Substitutions in a minibinder against the YdhG-like domain-containing protein of Eremococcus coleocola

Target sequence: MRRGARDLINKYIADQKPEHQEALEQVRQAIEAGLPQFTTTLAYQMPTYRDRKNLIHFSAQSKHIGIYPAAAAIEYFKDQLQDYALSKGTIKIPYDQLVPRHLLTQIAAWTYDHNQ

Starting binder sequence: SVEEAADRALRAFQKDEKFTAKTVSGKTLSDFVYVYKNLPDDEMAPVFGNLPDDVLKKIKKLA

This is the structural model for those sequences.
């Protein structure tokens, strides 16, 4: 059985409301698909992907998933994020909206390439 | 530490269903102000990105 940081994210998601868990899993998978290499931890009480430094976090909020890539990545992909609420460094995906899996993978890859 | 202050402040935010500038405790507000002044800019969003606007404005004013 695998232990360590992936177990932490599995537990994090399993501790969330059951109706939110599928969306959170889709977000996790999309982010990980975009990162060539990473370790994981819980920084700021949330799943955090690292390679030498923190690259991307995500969190379950009461009504949305928060995703925290580089702010520059959000600006770069802004035209494709029109359907989502944004703040500086934050993408908010309501649980009742489809997770933009391919776009999140691209955002993660861009963040990796531009935040060594 | 900055990370410990962030963790305390975020736990308080997560517990409180009606987190507002009027109701936030002085301790929690101090923790957020300390974090705002000391956290690297590229780590701000996980801490501040979901805070209600009135709380965020209050933090920025006090920092």
């Amino acid at each position: 059985m695998r232990r360590g940081a992936r177990d932490l994210i599995n537990k994090y998601i399993a501790d969330q409301k059951p109706e939110h868990q599928e969306a959170l899993e889709q977000v996790r998978q999309a982010i990980e698909a975009g990162l060539p290499q990473f370790t994981t931890t819980l920084a700021y009480q949330m799943p955090t992907y690292r390679d030498r430094k923190n690259l991307i976090h995500f969190s379950a909020q009461s009504k949305h998933i928060g995703i925290y890539p580089a702010a520059a990545a959000i600006e770069y992909f802004k035209d494709q994020l029109q359907d989502y609420a944004l703040s500086k460094g934050t993408i908010k995906i309501p649980y009742d909206q489809l997770v933009p899996r391919h776009l999140l993978t691209q955002i993660a890859a861009w963040t990796y390439d531009h935040n060594q | 530490s900055v990370e410990e202050a962030a963790d305390r402040a975020l736990r308080a935010f997560q517990k409180d269903e009606k987190f507002t500038a009027k109701t936030v405790s002085g301790k929690t507000l101090s923790d957020f102000v300390y974090v705002y002044k000391n956290l690297p800019d590229d780590e701000m969003a996980p801490v501040f990105g979901n805070l209600p606007d009135d709380v965020l404005k209050k933090i920025k004013k006090l920092a």

All structures and binding outcomes here are computed predictions, not measurements.

1. Problem: How does L10M+N50D change the starting binder? Solution: The pair is predicted to be beneficial. In binder helix 1, Met10 keeps leucine's contact with target Tyr44 and also reaches target Gln45. In a binder loop, Asp50 retains asparagine's hydrogen bonds to target His64 and Tyr68, and its negative charge adds a salt bridge to target Lys92. Binder Asp7 and Gln14 gain hydrogen bonds to the target backbone, while binder Asp41 and Gly49 lose their links to target Lys88 and Lys92, respectively. Neither substitution can be credited alone. Both enter the reference, the best design so far, on which each new design is built and against which it is judged.

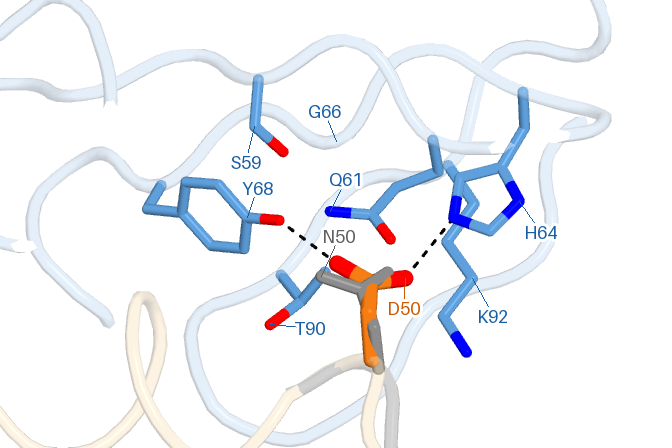
N50D, with the old side chain in gray, the new one in orange, and target residues including His64, Tyr68 and Lys92 in blue. In every panel, a dashed line is a polar contact in that particular model; the text follows the consensus of the predictions, so the two can differ.

2. Problem: What does A6T do in helix 1? Solution: It is predicted to be deleterious. Threonine rests against target Tyr44 as alanine does, but binder Asp7 loses its hydrogen bond to that residue's backbone. Binder Glu43 also stops packing against target Asn54, and the salt bridge to target Lys92 disappears. The branched side chain may shift how the binder sits.

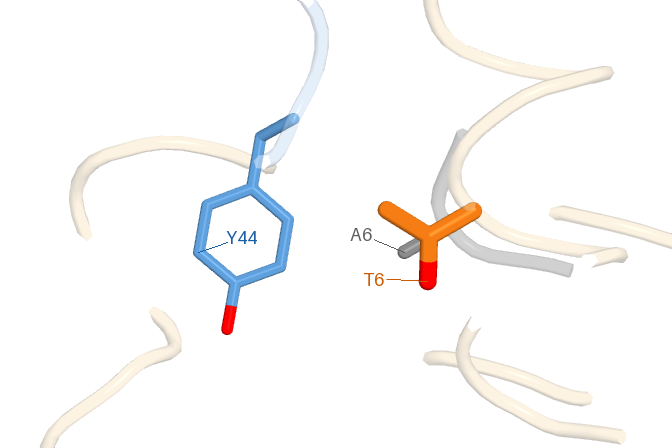
A6T beside target Tyr44.

3. Problem: How does A45N fare in helix 3? Solution: This design is expected to be a much weaker binder. Binder Ala45 lies against target Gly89. Asparagine keeps that contact and hydrogen-bonds to the backbone of target Lys88, but binder Glu43 loses its bond to target His57. There may be too little room beside this target loop for a larger side chain.

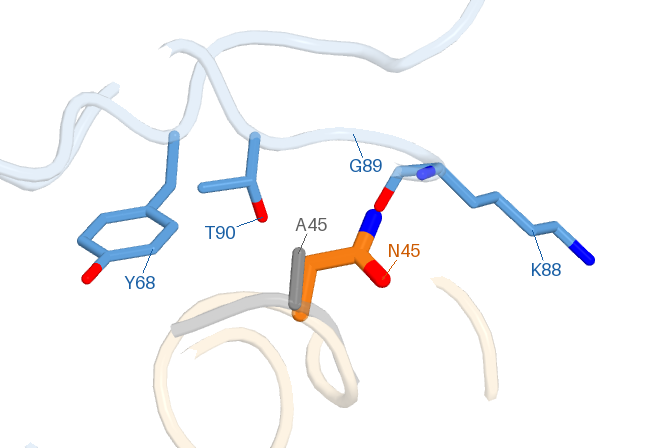
A45N near target Lys88, Gly89 and Thr90.

4. Problem: What follows from E43F+G49Y, both in helix 3? Solution: The pair is predicted to be strongly deleterious, and the binder cannot be placed reliably. Phenylalanine cannot supply the hydrogen bonds that binder Glu43 makes to target Tyr44, Asn54 and His57. Tyrosine adds a large ring where binder Gly49 only grazes target Ser87, Thr90 and Lys92. Either change could be responsible.

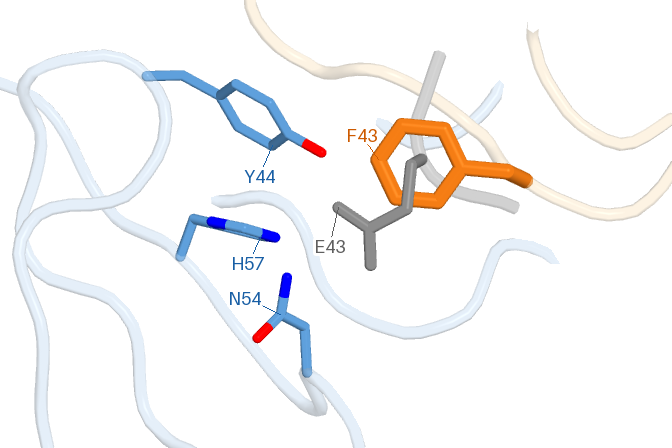
E43F laid onto the reference pose, with target Tyr44, Asn54 and His57.

5. Problem: What is the effect of A6K+P46K? Solution: Much weaker binding is expected, with no dependable bound arrangement. In the reference, binder Ala6 touches target Tyr44, and Pro46 in binder helix 3 nestles among target Tyr44, Met46, His57 and Tyr68. Long, charged lysines probably suit this largely aromatic surface poorly.

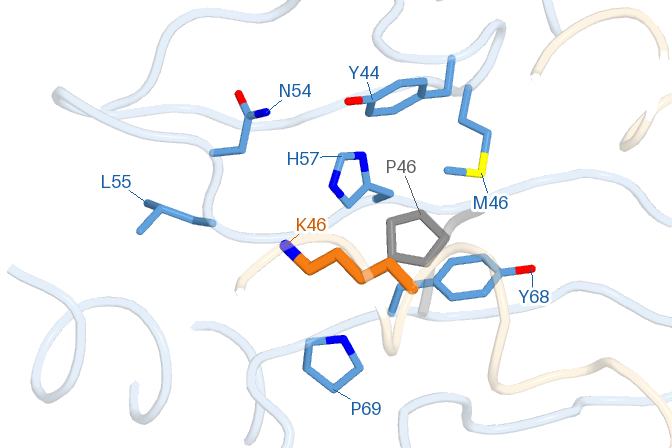
P46K with target Tyr44, Met46, His57 and Tyr68.

6. Problem: How does E43I+G49Y compare with the reference? Solution: It is predicted to be strongly deleterious, and the binder's placement is again uncertain. Isoleucine, like phenylalanine, lacks the hydrogen-bonding group of binder Glu43. Since both designs also carry G49Y, lost polar contacts cannot be separated from added bulk.

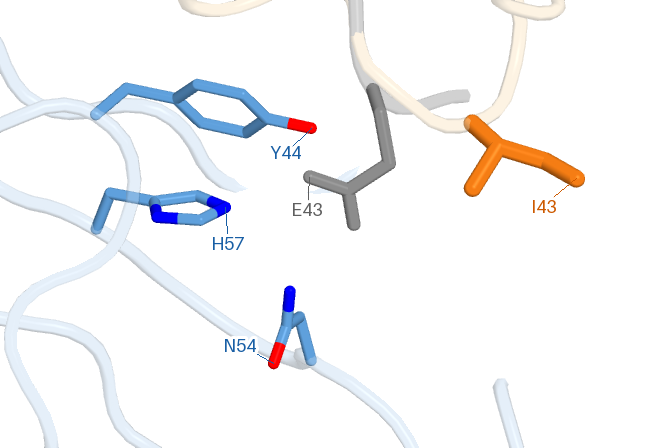
E43I with target Tyr44, Asn54 and His57.

7. Problem: What happens with M10I+A45Q? Solution: A much weaker binder is expected. Binder Ile10 keeps methionine's contacts with target Tyr44 and Gln45, and the binder's new Gln45 still meets target Gly89 while adding a hydrogen bond to target Thr90. However, binder Gln14, Glu43 and Asp50 lose polar links to target Gln45, His57 and Lys92, respectively. As with A45N, a local bond seems to come at the expense of the wider fit.

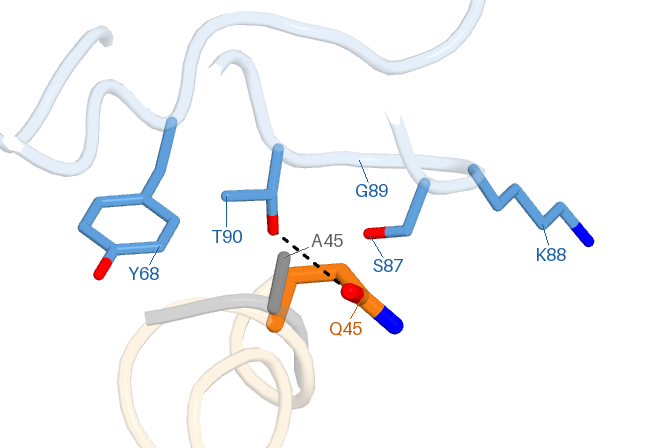
A45Q near target Ser87, Gly89 and Thr90.

8. Problem: What does A6I+M10Q do in helix 1? Solution: The pair is predicted to be strongly deleterious. Binder Ile6 still touches target Tyr44, but the polar Gln10 loses that ring and keeps only target Gln45. Binder Asp7 trades its hydrogen bond to the backbone of target Tyr44 for one to target Gln45, from which binder Gln14 disengages. Branching at position 6 may contribute, as suspected for A6T.

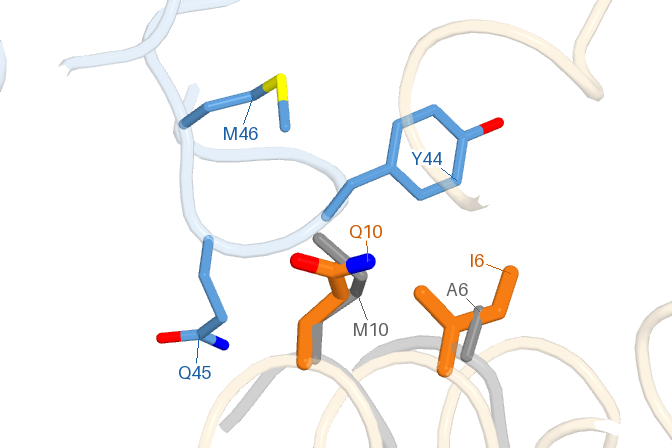
A6I+M10Q with target Tyr44, Gln45 and Met46.

9. Problem: How does F13L+A45Q fare? Solution: The design is expected to bind much more weakly. Phe13 in binder helix 1 only brushes target Gln61, and leucine makes no lasting contact. Binder Gln45 touches target Gly89 as alanine does. These contacts do not explain the drop, although it fits the other enlargements of binder Ala45.

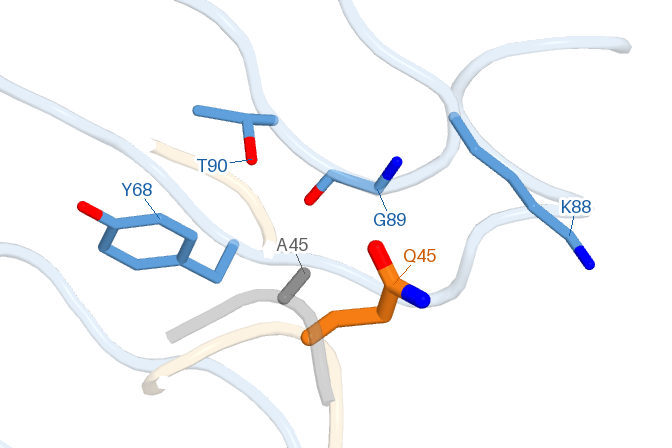
A45Q near target Lys88, Gly89 and Thr90.

10. Problem: What results from E43D+P46I? Solution: A strongly deleterious effect is predicted, with no trustworthy binding geometry. Aspartate keeps the charge of binder Glu43 but may be too short to reach its partners. Isoleucine is nonpolar but may not fit between target Tyr44 and Tyr68 as the compact proline ring does. Their separate effects are unknown.

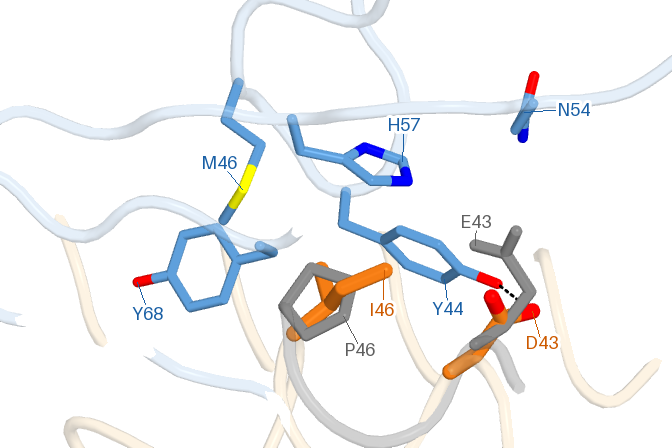
E43D+P46I with target Tyr44, Met46, Asn54, His57 and Tyr68.

11. Problem: What does D41E+G49D do in helix 3? Solution: The pair is predicted to be beneficial. Binder Asp41 has no stable target contact in the reference, whereas the longer Glu41 forms a salt bridge with target Lys88. Binder Asp49 replaces glycine's glancing contact with hydrogen bonds to target Ser87 and Thr90, and lies against the latter. Both acids plausibly complement this loop's positive charge and hydroxyl groups, and both join the reference.

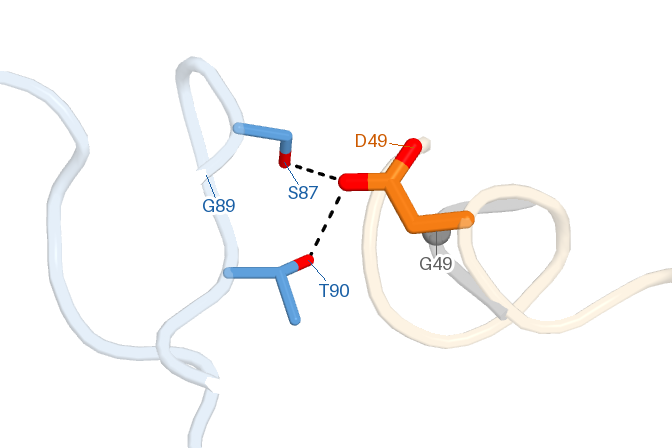
G49D with target Ser87, Gly89 and Thr90.

12. Problem: How does Q14F fare in helix 1? Solution: This design is expected to be a stronger binder. Phenylalanine gives up glutamine's hydrogen bond to the backbone of target Gln45, but lies against both that residue and target Met46. Contact between the ring and the nonpolar methionine probably outweighs the lost bond. Q14F is carried into the reference.

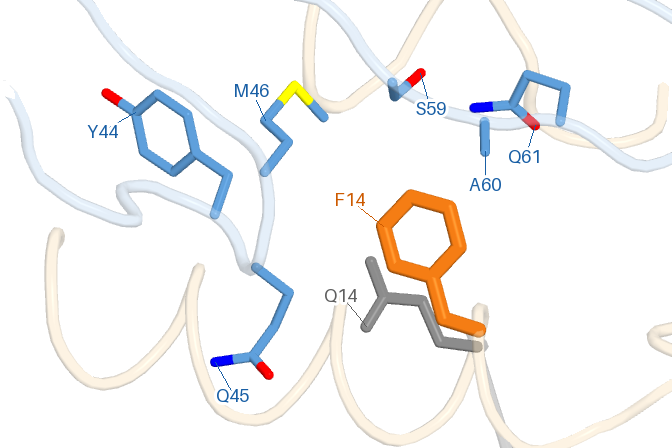
Q14F near target Tyr44, Gln45, Met46 and Gln61.

13. Problem: What is the effect of A5V+M10A? Solution: It is predicted to be neutral, so the reference stands. Position 5 of binder helix 1 makes no consistent target contact with either side chain. Binder Ala10 still meets target Tyr44 and Gln45, suggesting that methionine's length is dispensable in this background.

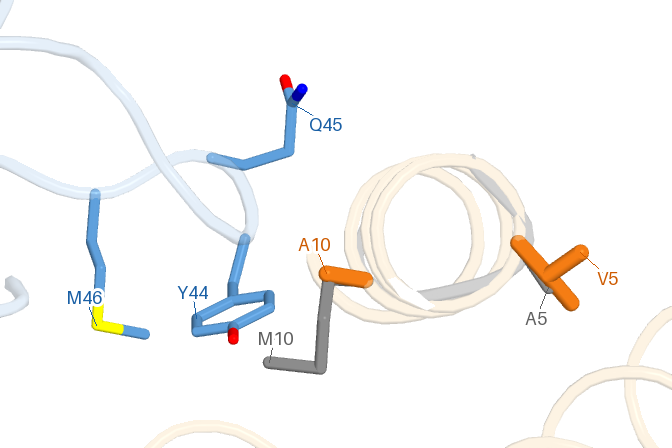
A5V+M10A with target Tyr44, Gln45 and Met46.

14. Problem: What happens with M10A+F13Y? Solution: Predicted binding is about the same, and neither substitution is kept. Binder Ala10 again preserves methionine's contacts. Binder Tyr13 packs against and hydrogen-bonds to target Gln61, which phenylalanine hardly reaches. The new bond may merely replace bonds to water.

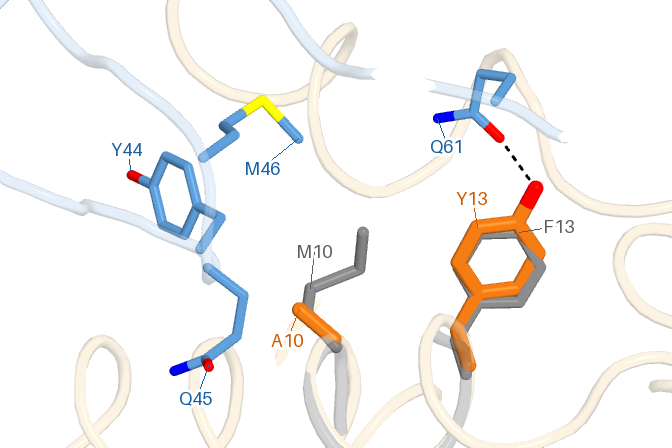
M10A+F13Y with target Tyr44, Gln45, Met46 and Gln61.

15. Problem: What does L39F do in the loop before helix 3? Solution: It is predicted to be strongly deleterious, leaving the bound position unresolved. Binder Leu39 only skims target Tyr44, so its contacts do not explain the loss. The larger ring might crowd that tyrosine or disturb the binder's own fold.

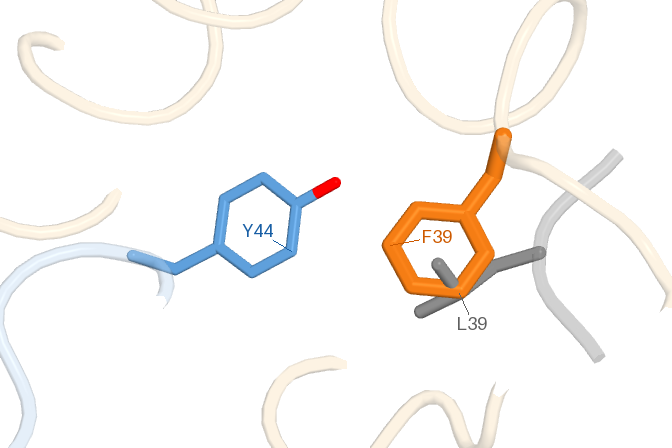
L39F with target Tyr44.

16. Problem: How does A45T compare with the reference? Solution: A much weaker binder is expected. Threonine loses alanine's contact with target Gly89, and binder Glu43 loses its hydrogen bonds to target Asn54 and His57. Together with the asparagine and glutamine designs, this suggests that binder position 45 needs a very small side chain.

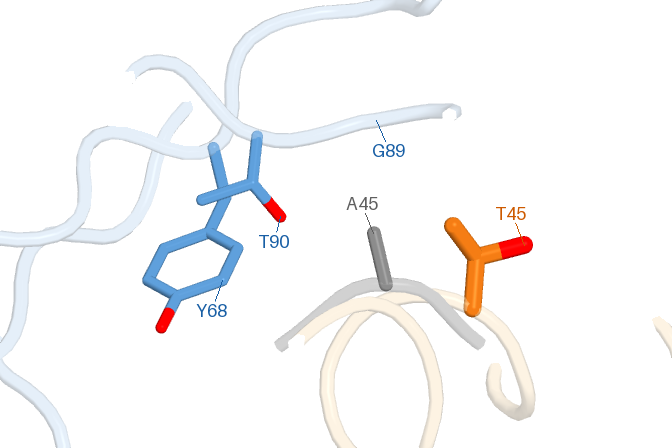
A45T near target Tyr68, Gly89 and Thr90.

The best overall is design 12, which carries L10M+Q14F+D41E+G49D+N50D. It is expected to be a much stronger binder than the starting design, and its interface is predicted with confidence.

Final binder sequence: SVEEAADRAMRAFFKDEKFTAKTVSGKTLSDFVYVYKNLPEDEMAPVFDDLPDDVLKKIKKLA

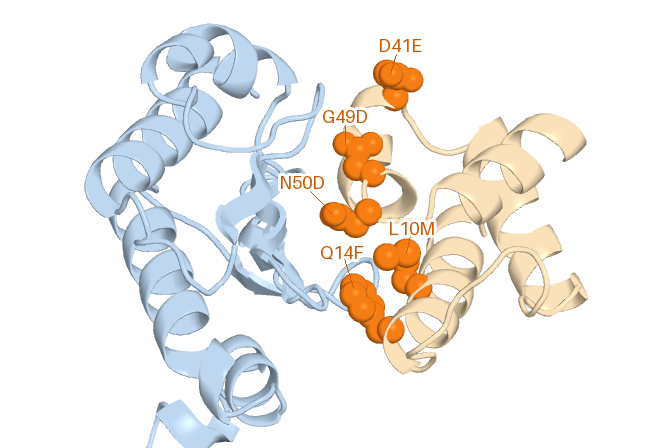
The final complex, with the target in pale blue, the binder in pale orange, and side chains that differ from the start as orange spheres.

The predictions favor a binder that covers target Tyr44, Gln45 and Met46 with mostly nonpolar side chains: a small Ala6, methionine or alanine at position 10, an aromatic Phe14, and Pro46 and Val47, with binder Arg11 alongside. Around this patch they favor acidic binder residues: Glu41 for target Lys88, Glu43 for target Tyr44, Asn54 and His57, Asp49 for target Ser87 and Thr90, and Asp50 for target His64, Tyr68 and Lys92. Support for these acids comes from paired substitutions, so their individual worth is uncertain.

The predictions disfavor enlarging binder Ala45, branching at position 6 and phenylalanine at position 39. Paired substitutions also warn against replacing binder Glu43 or Pro46, or placing tyrosine at position 49. An extra hydrogen bond appears to be of little value if it unsettles the contacts already in place.